# Tuning a nanobody against a Listeria DUF600 family protein

Target, a DUF600 family protein from Listeria (possibly one domain of it): MFDLKEFHEKQNNIIRELIQLAIDMFPEKNMADKIYVYGNMEESYFYNVLFEYQGRVFQKEDLFNQLGISKDIVSERVTNSLSEGNDNLIALKQEYLITNQQPPESIKLVYNSQTGQMSMYINYDKVTTMEYSKRADFLKWKQELNEEISKS

Starting nanobody (VHH): QVQLVESGGGLVQPGGSLRLSCAASGFTFYIETNNYMGWFRQAPGQGLEAVAAINYDGVNIYYADSVKGRFTISRDNSKNTLYLQMNSLRAEDTAVYYCAALVLPLDLDDPPKDYWGQGTLVTVSS

In silico complex, binder last:
Amino acid sequence: MFDLKEFHEKQNNIIRELIQLAIDMFPEKNMADKIYVYGNMEESYFYNVLFEYQGRVFQKEDLFNQLGISKDIVSERVTNSLSEGNDNLIALKQEYLITNQQPPESIKLVYNSQTGQMSMYINYDKVTTMEYSKRADFLKWKQELNEEISKS
Amino acid sequence: QVQLVESGGGLVQPGGSLRLSCAASGFTFYIETNNYMGWFRQAPGQGLEAVAAINYDGVNIYYADSVKGRFTISRDNSKNTLYLQMNSLRAEDTAVYYCAALVLPLDLDDPPKDYWGQGTLVTVSS
């Protein structure tokens, strides 16, 4: 039986956690101006994040390097957040399935650290193939975001 | 301030049709958060029942088993308005019908919100 209110509350909690997991990768405080969350649930689970800092979108490793934060300091944080991120994607897909809804194949979250505002984009179509991986799709999004910022 | 205003209720004979409308203001249903809007009903002496719901992009649509094939939920994004087309009405459909919105907050520090209209009475009787 579909329980719309319970689904809504669970979805909100998962979305908040997906963003908080990205924030938790930083050893002290969130240094990103915006956080971009990529979640792909096509048969398997792929959680990853991008950070916007001073007008440019970085993969997490590149931003930490830019900030002078050593890999040793963040390695465990990043591993834990990626693992918990996948667990949250599993939970999200399960909530769609038990409520007889069509689950997303992927989601994209955009979080503005300065305003606290968030946007969510859902894709219901499979995009991965033998020649086009989830990671390739994630990195294509990074390229698109940097191109969009350049036009501003 | 979010407001939901229902209209279109009334008295109808079994087998008849009605169209309920829900005009939303104070938020934009179809933009970039996974909001849900829906219709709920409450018959005298009964609990609240979810009748139909639709998410912001229109891909996920729910109907209660009791109304499948007879009711159609739809929306007009240009008017920020939700509709419920009710066909082949039965006495068991007699209830107060509420429009509801489940809104993901734009600010992550805010709790999720649900908003309700005042309700519109639908009576199916000879």
């Amino acid at each position: 039986m579909f329980d719309l209110k319970e689904f809504h509350e669970k979805q909100n909690n998962i979305i908040r956690e997906l963003i908080q997991l990205a924030i938790d990768m930083f050893p002290e405080k969130n240094m990103a101006d915006k956080i971009y969350v990529y979640g792909n649930m096509e048969e398997s689970y792929f959680y990853n994040v991008l950070f916007e800092y001073q007008g440019r979108v970085f993969q997490k490793e590149d931003l930490f390097n830019q900030l002078g934060i050593s890999k040793d300091i963040v390695s465990e944080r990043v591993t834990n957040s990626l693992s918990e991120g996948n667990d949250n994607l599993i939970a999200l897909k399960q909530e769609y399935l038990i409520t007889n809804q069509q689950p997303p194949e992927s989601i994209k979250l955009v979080y503005n650290s300065q305003t606290g505002q968030m946007s969510m984009y859902i894709n219901y179509d499979k995009v991965t193939t033998m020649e086009y991986s989830k990671r390739a799709d994630f990195l294509k999004w990074k390229q698109e975001l940097n191109e969009e910022i350049s036009k501003s | 301030q979010v407001q939901l205003v229902e209209s279109g209720g009334g008295l109808v004979q079994p087998g008849g049709s009605l169209r309920l409308s829900c005009a939303a203001s104070g938020f934009t249903f179809y933009i970039e958060t996974n909001n849900y809007m829906g219709w709920f009903r409450q018959a005298p002496g009964q609990g609240l029942e979810a009748v139909a719901a639709i998410n912001y992009d229109g891909v996920n649509i729910y109907y209660a088993d009791s109304v499948k094939g007879r009711f159609t939920i739809s929306r007009d994004n240009s008017k920020n308005t939700l509709y419920l087309q009710m066909n082949s009405l039965r006495a068991e459909d007699t209830a107060v019908y509420y429009c509801a919105a489940l809104v993901l907050p734009l600010d992550l520090d805010d709790p999720p919100k649900d908003y309700w209209g005042q309700g519109t009475l639908v009576t199916v009787s000879s």

The target site combines a helical face, including H8, N12, R16 and I19, with strand residues such as Y111, G116 and M118, and loop residues such as F2, Q101 and Y124. Numbering runs sequentially along each chain, without an antibody scheme.

All structures and binding effects here are computed, not measured in a lab. Each step modifies the best design so far, called the template, and is compared with it.

## 1. D114R

D114R in CDR3 makes the modelled interaction weaker. The substitution reverses a charge, but neither version can be placed reliably on the target, so contacts cannot explain the result. The starting sequence remains the template.

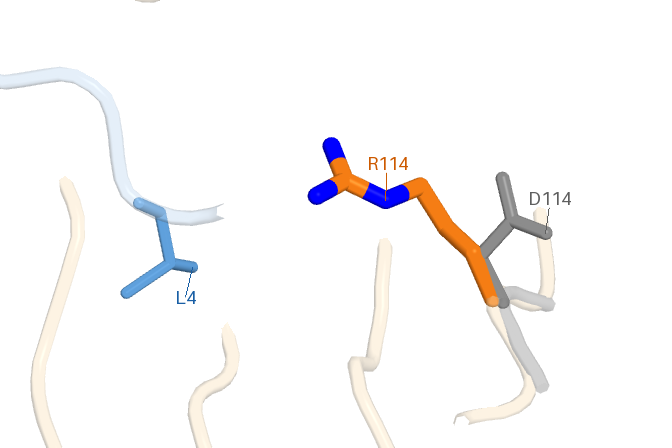
D114R near target L4, with the old binder laid onto the new pose, the old side chain gray, the new one orange and the target blue. In every panel, a dashed line is a polar contact in that particular model; the description keeps to bonds found in a majority of the models.

## 2. N60I

With N60I in CDR2, the modelled interaction also weakens. A polar amide becomes a branched hydrocarbon, again without a trustworthy pose to interpret. N60 stays.

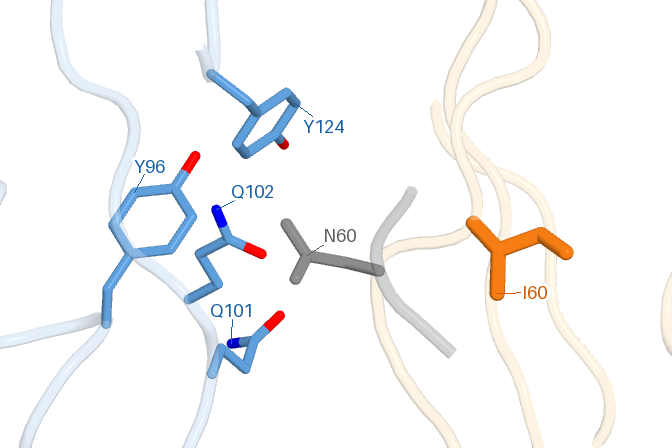
N60I with target Y96, Q101, Q102 and Y124.

## 3. Y62L

Y62L in CDR2 makes the modelled interaction far stronger. The nanobody now has a credible pose, in which L62 rests against target F2 and Q101. A compact hydrophobic side chain may fit beside that phenylalanine more easily than a long phenol, although there are no reliable earlier contacts to compare. L62 enters the template.

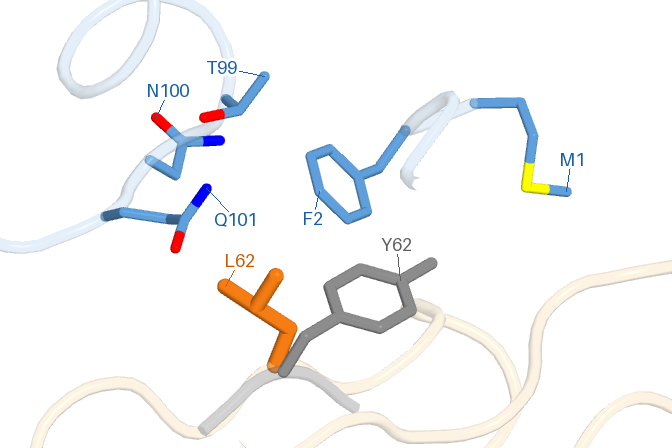
Y62L with target M1, F2, T99, N100 and Q101.

## 4. T33S and L104V

Pairing T33S in CDR1 with L104V in CDR3 weakens the modelled interaction. Binder L104 lies against target H8, Q11 and N12 and makes a backbone hydrogen bond to H8. Valine exchanges all that for contact with target M118. Position 33 only grazes the target either way, while binder N34 loses its packing against target Q11.

The shorter valine may reach the helix poorly, but the two effects cannot be separated. Neither substitution is kept.

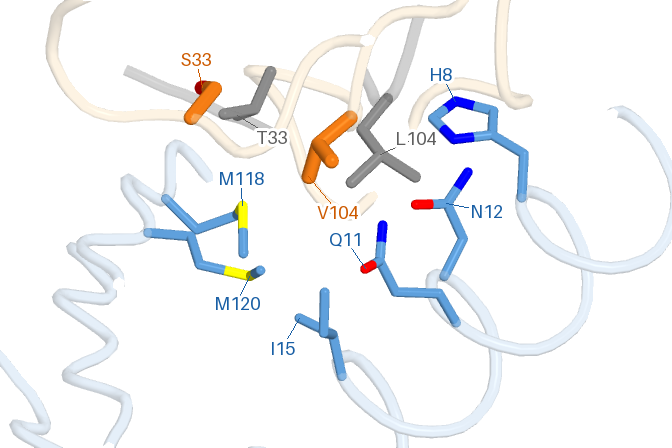
L104V and T33S with target H8, Q11, N12, I15, M118 and M120.

## 5. L106E and D107Y

L106E and D107Y, both in CDR3, give a stronger modelled interaction. Position 106 keeps its main-chain hydrogen bond to the backbone of target M118. Where D107 only brushed the surface, Y107 settles against target T115, G116 and Q117.

Binder E32, L104 and P105 also gain contacts with target Y121, I15 and M118, respectively. Binder N34 loses its packing with target Q11, and binder D110 its backbone hydrogen bond to target R16. Broader packing along the strand plausibly outweighs those losses, though neither substitution can claim the gain alone. Both are carried forward.

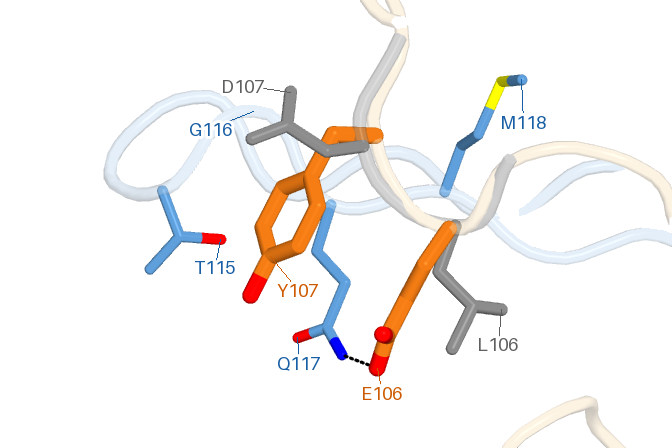
D107Y and L106E with target T115, G116, Q117 and M118.

## 6. V59G

After V59G in CDR2, the modelled interaction is weaker. Valine sits against target Q102 and Y124, whereas glycine hardly reaches Q102. Removing the side chain probably costs useful packing and may loosen the loop. The template retains V59.

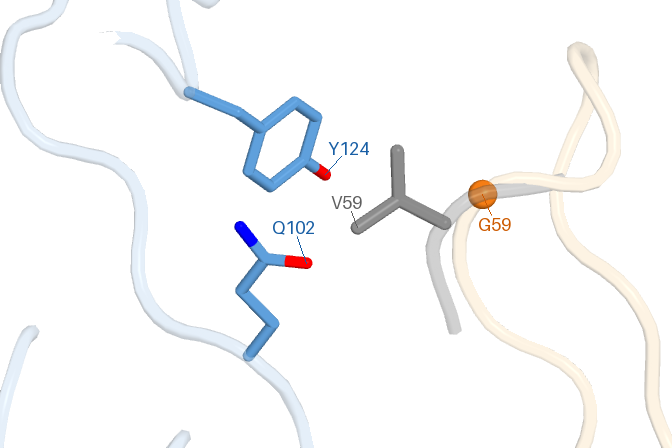
V59G with target Q102 and Y124.

## 7. L108Y

L108Y in CDR3 strengthens the modelled interaction. Leucine already nestles among target R16, I19, Y111 and M118, its backbone hydrogen-bonded to R16 and G116. Tyrosine preserves all this and adds hydrogen bonds to target Q20 and the R16 backbone, while binder L104 loses contact with target I15.

The broad ring may fill this space between helix and strand better, although this step alone cannot separate shape from hydrogen bonding. Y108 joins the template.

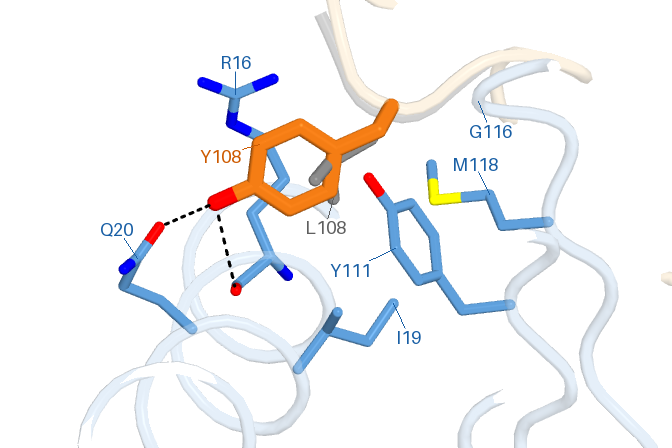
L108Y with target R16, I19, Q20, Y111, G116 and M118.

## 8. D57N and Y107K

D57N in CDR2 plus Y107K in CDR3 leaves the modelled interaction about the same. Position 57 skims target Y124 with or without its charge. K107 keeps tyrosine's contact with target G116 but loses Q117. Unless the substitutions offset each other, a ring at 107 seems dispensable. The template is unchanged.

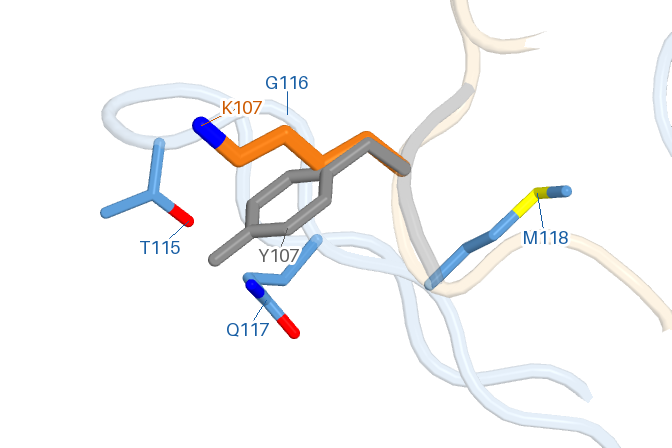
Y107K with target T115, G116, Q117 and M118.

## 9. P105R

P105R in CDR3 makes little difference to the modelled interaction. Proline touches target N12 and M118. Arginine keeps M118, gains a backbone hydrogen bond to N12 and lies against target R16, bringing two positive charges close.

Nearby, binder L104 shifts from target H8 and N12 to Q11 and M120. Binder Y108 gains packing with target Q20 but loses its bond to the R16 backbone. The gains and costs may simply cancel, and P105 stays.

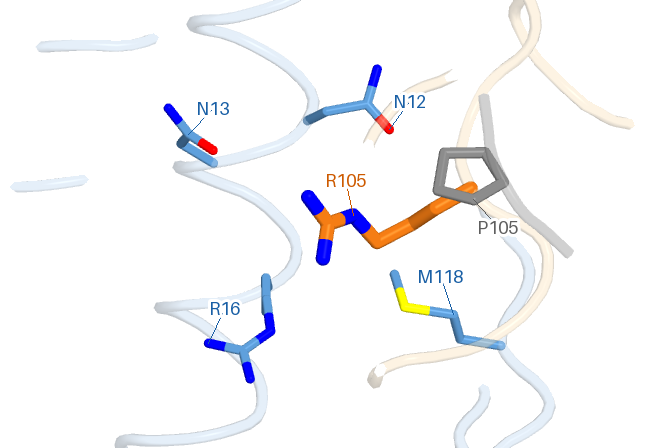
P105R with target N12, N13, R16 and M118.

## 10. Y108F

With Y108F, the modelled interaction holds roughly steady. Removing the hydroxyl eliminates the hydrogen bonds to target Q20 and the R16 backbone, while the ring's packing and the residue's own backbone bonds survive. Binder N34 also loses a hydrogen bond to target Q11.

This suggests that the ring supplies most of the benefit at 108. Hydrogen bonds often add little overall because their partners must first give up water. The template keeps tyrosine.

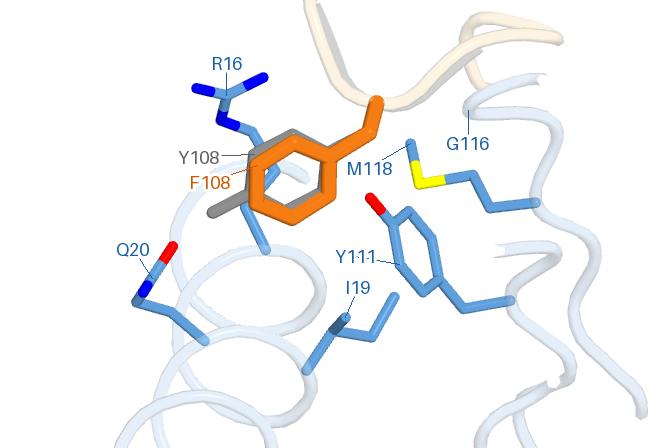
Y108F with target R16, I19, Q20, Y111, G116 and M118.

## 11. E32F and Y108F

Combining E32F in CDR1 with Y108F leaves the modelled interaction essentially level. F108 again packs like tyrosine without the hydroxyl's bonds. Position 32 trades target Y121 for M118, S119 and M120. Since Y108F alone is about neutral, the added hydrophobic surface at 32 appears to bring no net benefit. Neither is adopted.

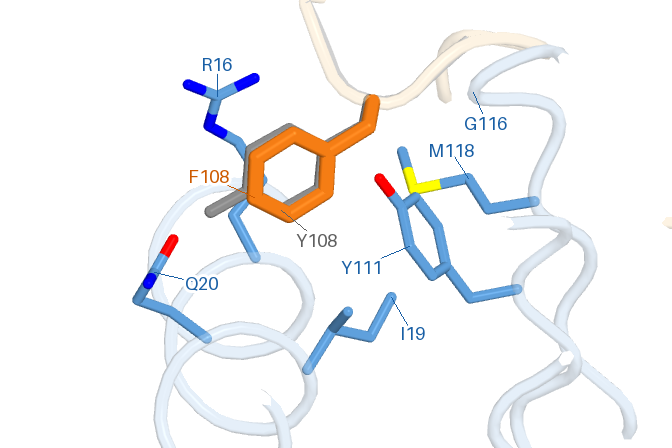
Y108F, one substitution of the pair, with target R16, I19, Q20, Y111, G116 and M118.

## 12. L62Y

The CDR2 reversion L62Y weakens the modelled interaction. Tyrosine still meets target F2 but loses leucine's contact with Q101, and a new hydrogen bond from binder N60 to target Y124 evidently does not compensate. As in step 3, leucine seems the better shape for these target loops, and it stays.

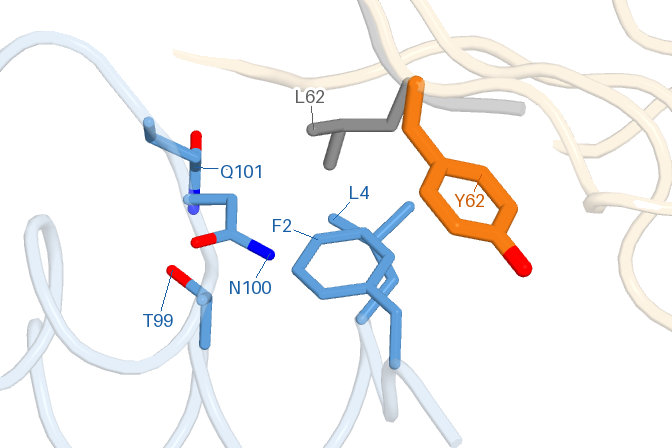
L62Y with target F2, L4, T99, N100 and Q101.

## 13. Y36W and D110N

Y36W in CDR1 and D110N in CDR3 together yield a weaker modelled interaction. Binder Y36 fits against target L4, F7 and Q101 and hydrogen-bonds to Q101. Tryptophan loses both that bond and the F7 contact. Position 110 remains at the fringe of target N12 and R16.

A poor fit of the bulkier ring is the likelier cause, though the lost charge at 110 could contribute. Both are discarded.

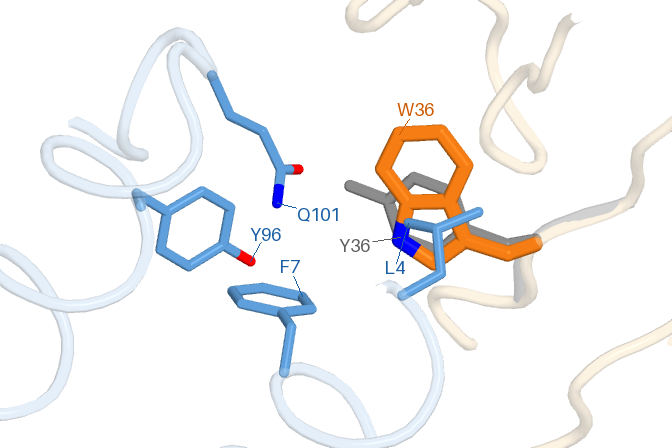
Y36W with target L4, F7, Y96 and Q101.

## 14. Y108I

Y108I makes the modelled interaction weaker. Isoleucine retains both backbone hydrogen bonds and contacts target I19, Y111, G116 and M118, but loses the packing against R16 and the hydroxyl's bonds. Phenylalanine also lacks those bonds at little cost, and leucine falls short despite touching R16, so a flat aromatic ring is probably what matters. Y108 remains.

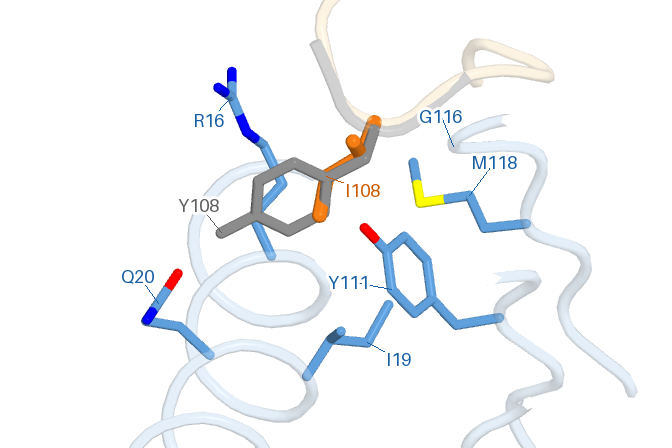
Y108I with target R16, I19, Q20, Y111, G116 and M118.

## 15. P105L and P112L

When CDR3 takes both P105L and P112L, the modelled interaction gets weaker. Both leucines keep the prolines' contacts, with L105 adding a backbone hydrogen bond to target N12 and L112 reaching target H8. Binder L104 moves from target H8 and N12 to M120. Binder D110 gains a backbone bond to target R16, while binder Y108 loses its bond to that residue's backbone.

The contacts do not clearly explain the result, since similar losses are tolerated in step 9. Removing two prolines may leave the loop too flexible. The template keeps both prolines.

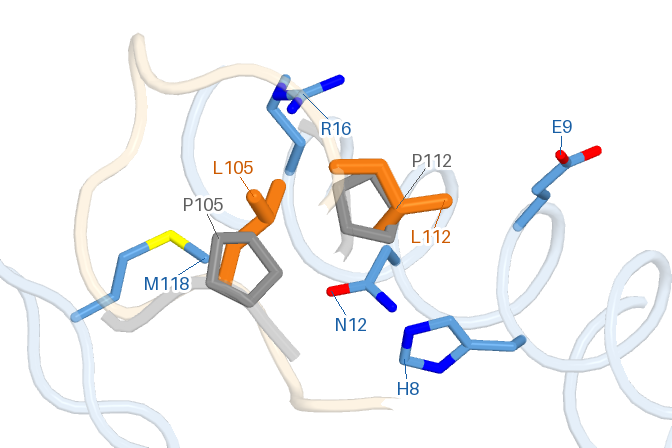
P112L and P105L with target H8, E9, N12, R16 and M118.

## The best design and what the target wants

The best design comes from step 7 and carries Y62L, L106E, D107Y and L108Y. Its modelled interaction is far stronger than that of the starting nanobody, and confidence in the predicted interface is moderate.

Final sequence: QVQLVESGGGLVQPGGSLRLSCAASGFTFYIETNNYMGWFRQAPGQGLEAVAAINYDGVNILYADSVKGRFTISRDNSKNTLYLQMNSLRAEDTAVYYCAALVLPEYYDDPPKDYWGQGTLVTVSS

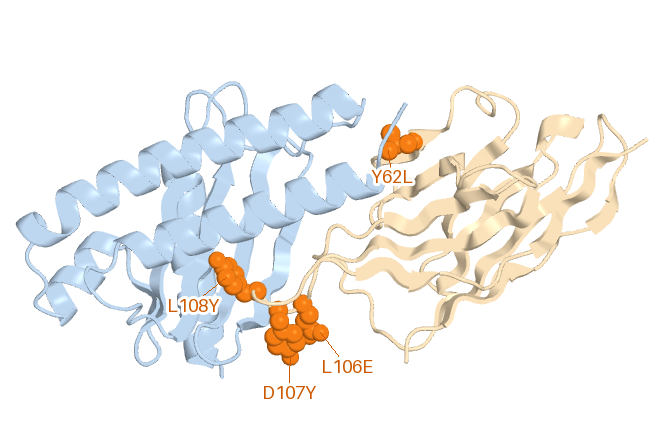
The whole final complex, with the target pale blue, the binder pale orange and side chains that differ from the start as orange spheres.

The predictions favor two features most clearly: leucine over tyrosine at binder position 62, against target F2 and Q101, and an aromatic ring at 108, among target R16, I19, Y111 and M118. Tyrosine and phenylalanine serve about equally at 108. The backbones of binder 106 and 108 pair with the target strand, and E106 with Y107 is favored as a pair, though the ring at 107 may be optional.

Around these, the predictions favor keeping binder V59 for packing and N60, which in the final model hydrogen-bonds to the backbone of target Q102. Binder D114 forms a salt bridge with target K5 there, a possible reason to keep it acidic. Binder Y36, L104 and the prolines at 105 and 112 also look worth preserving, although that evidence comes from paired substitutions.

The changes to avoid, by these predictions, are glycine at 59, isoleucine at 60, a branched aliphatic side chain at 108 and arginine at 114. Extra contacts alone, as at 32 or 105, do not ensure a stronger modelled interaction.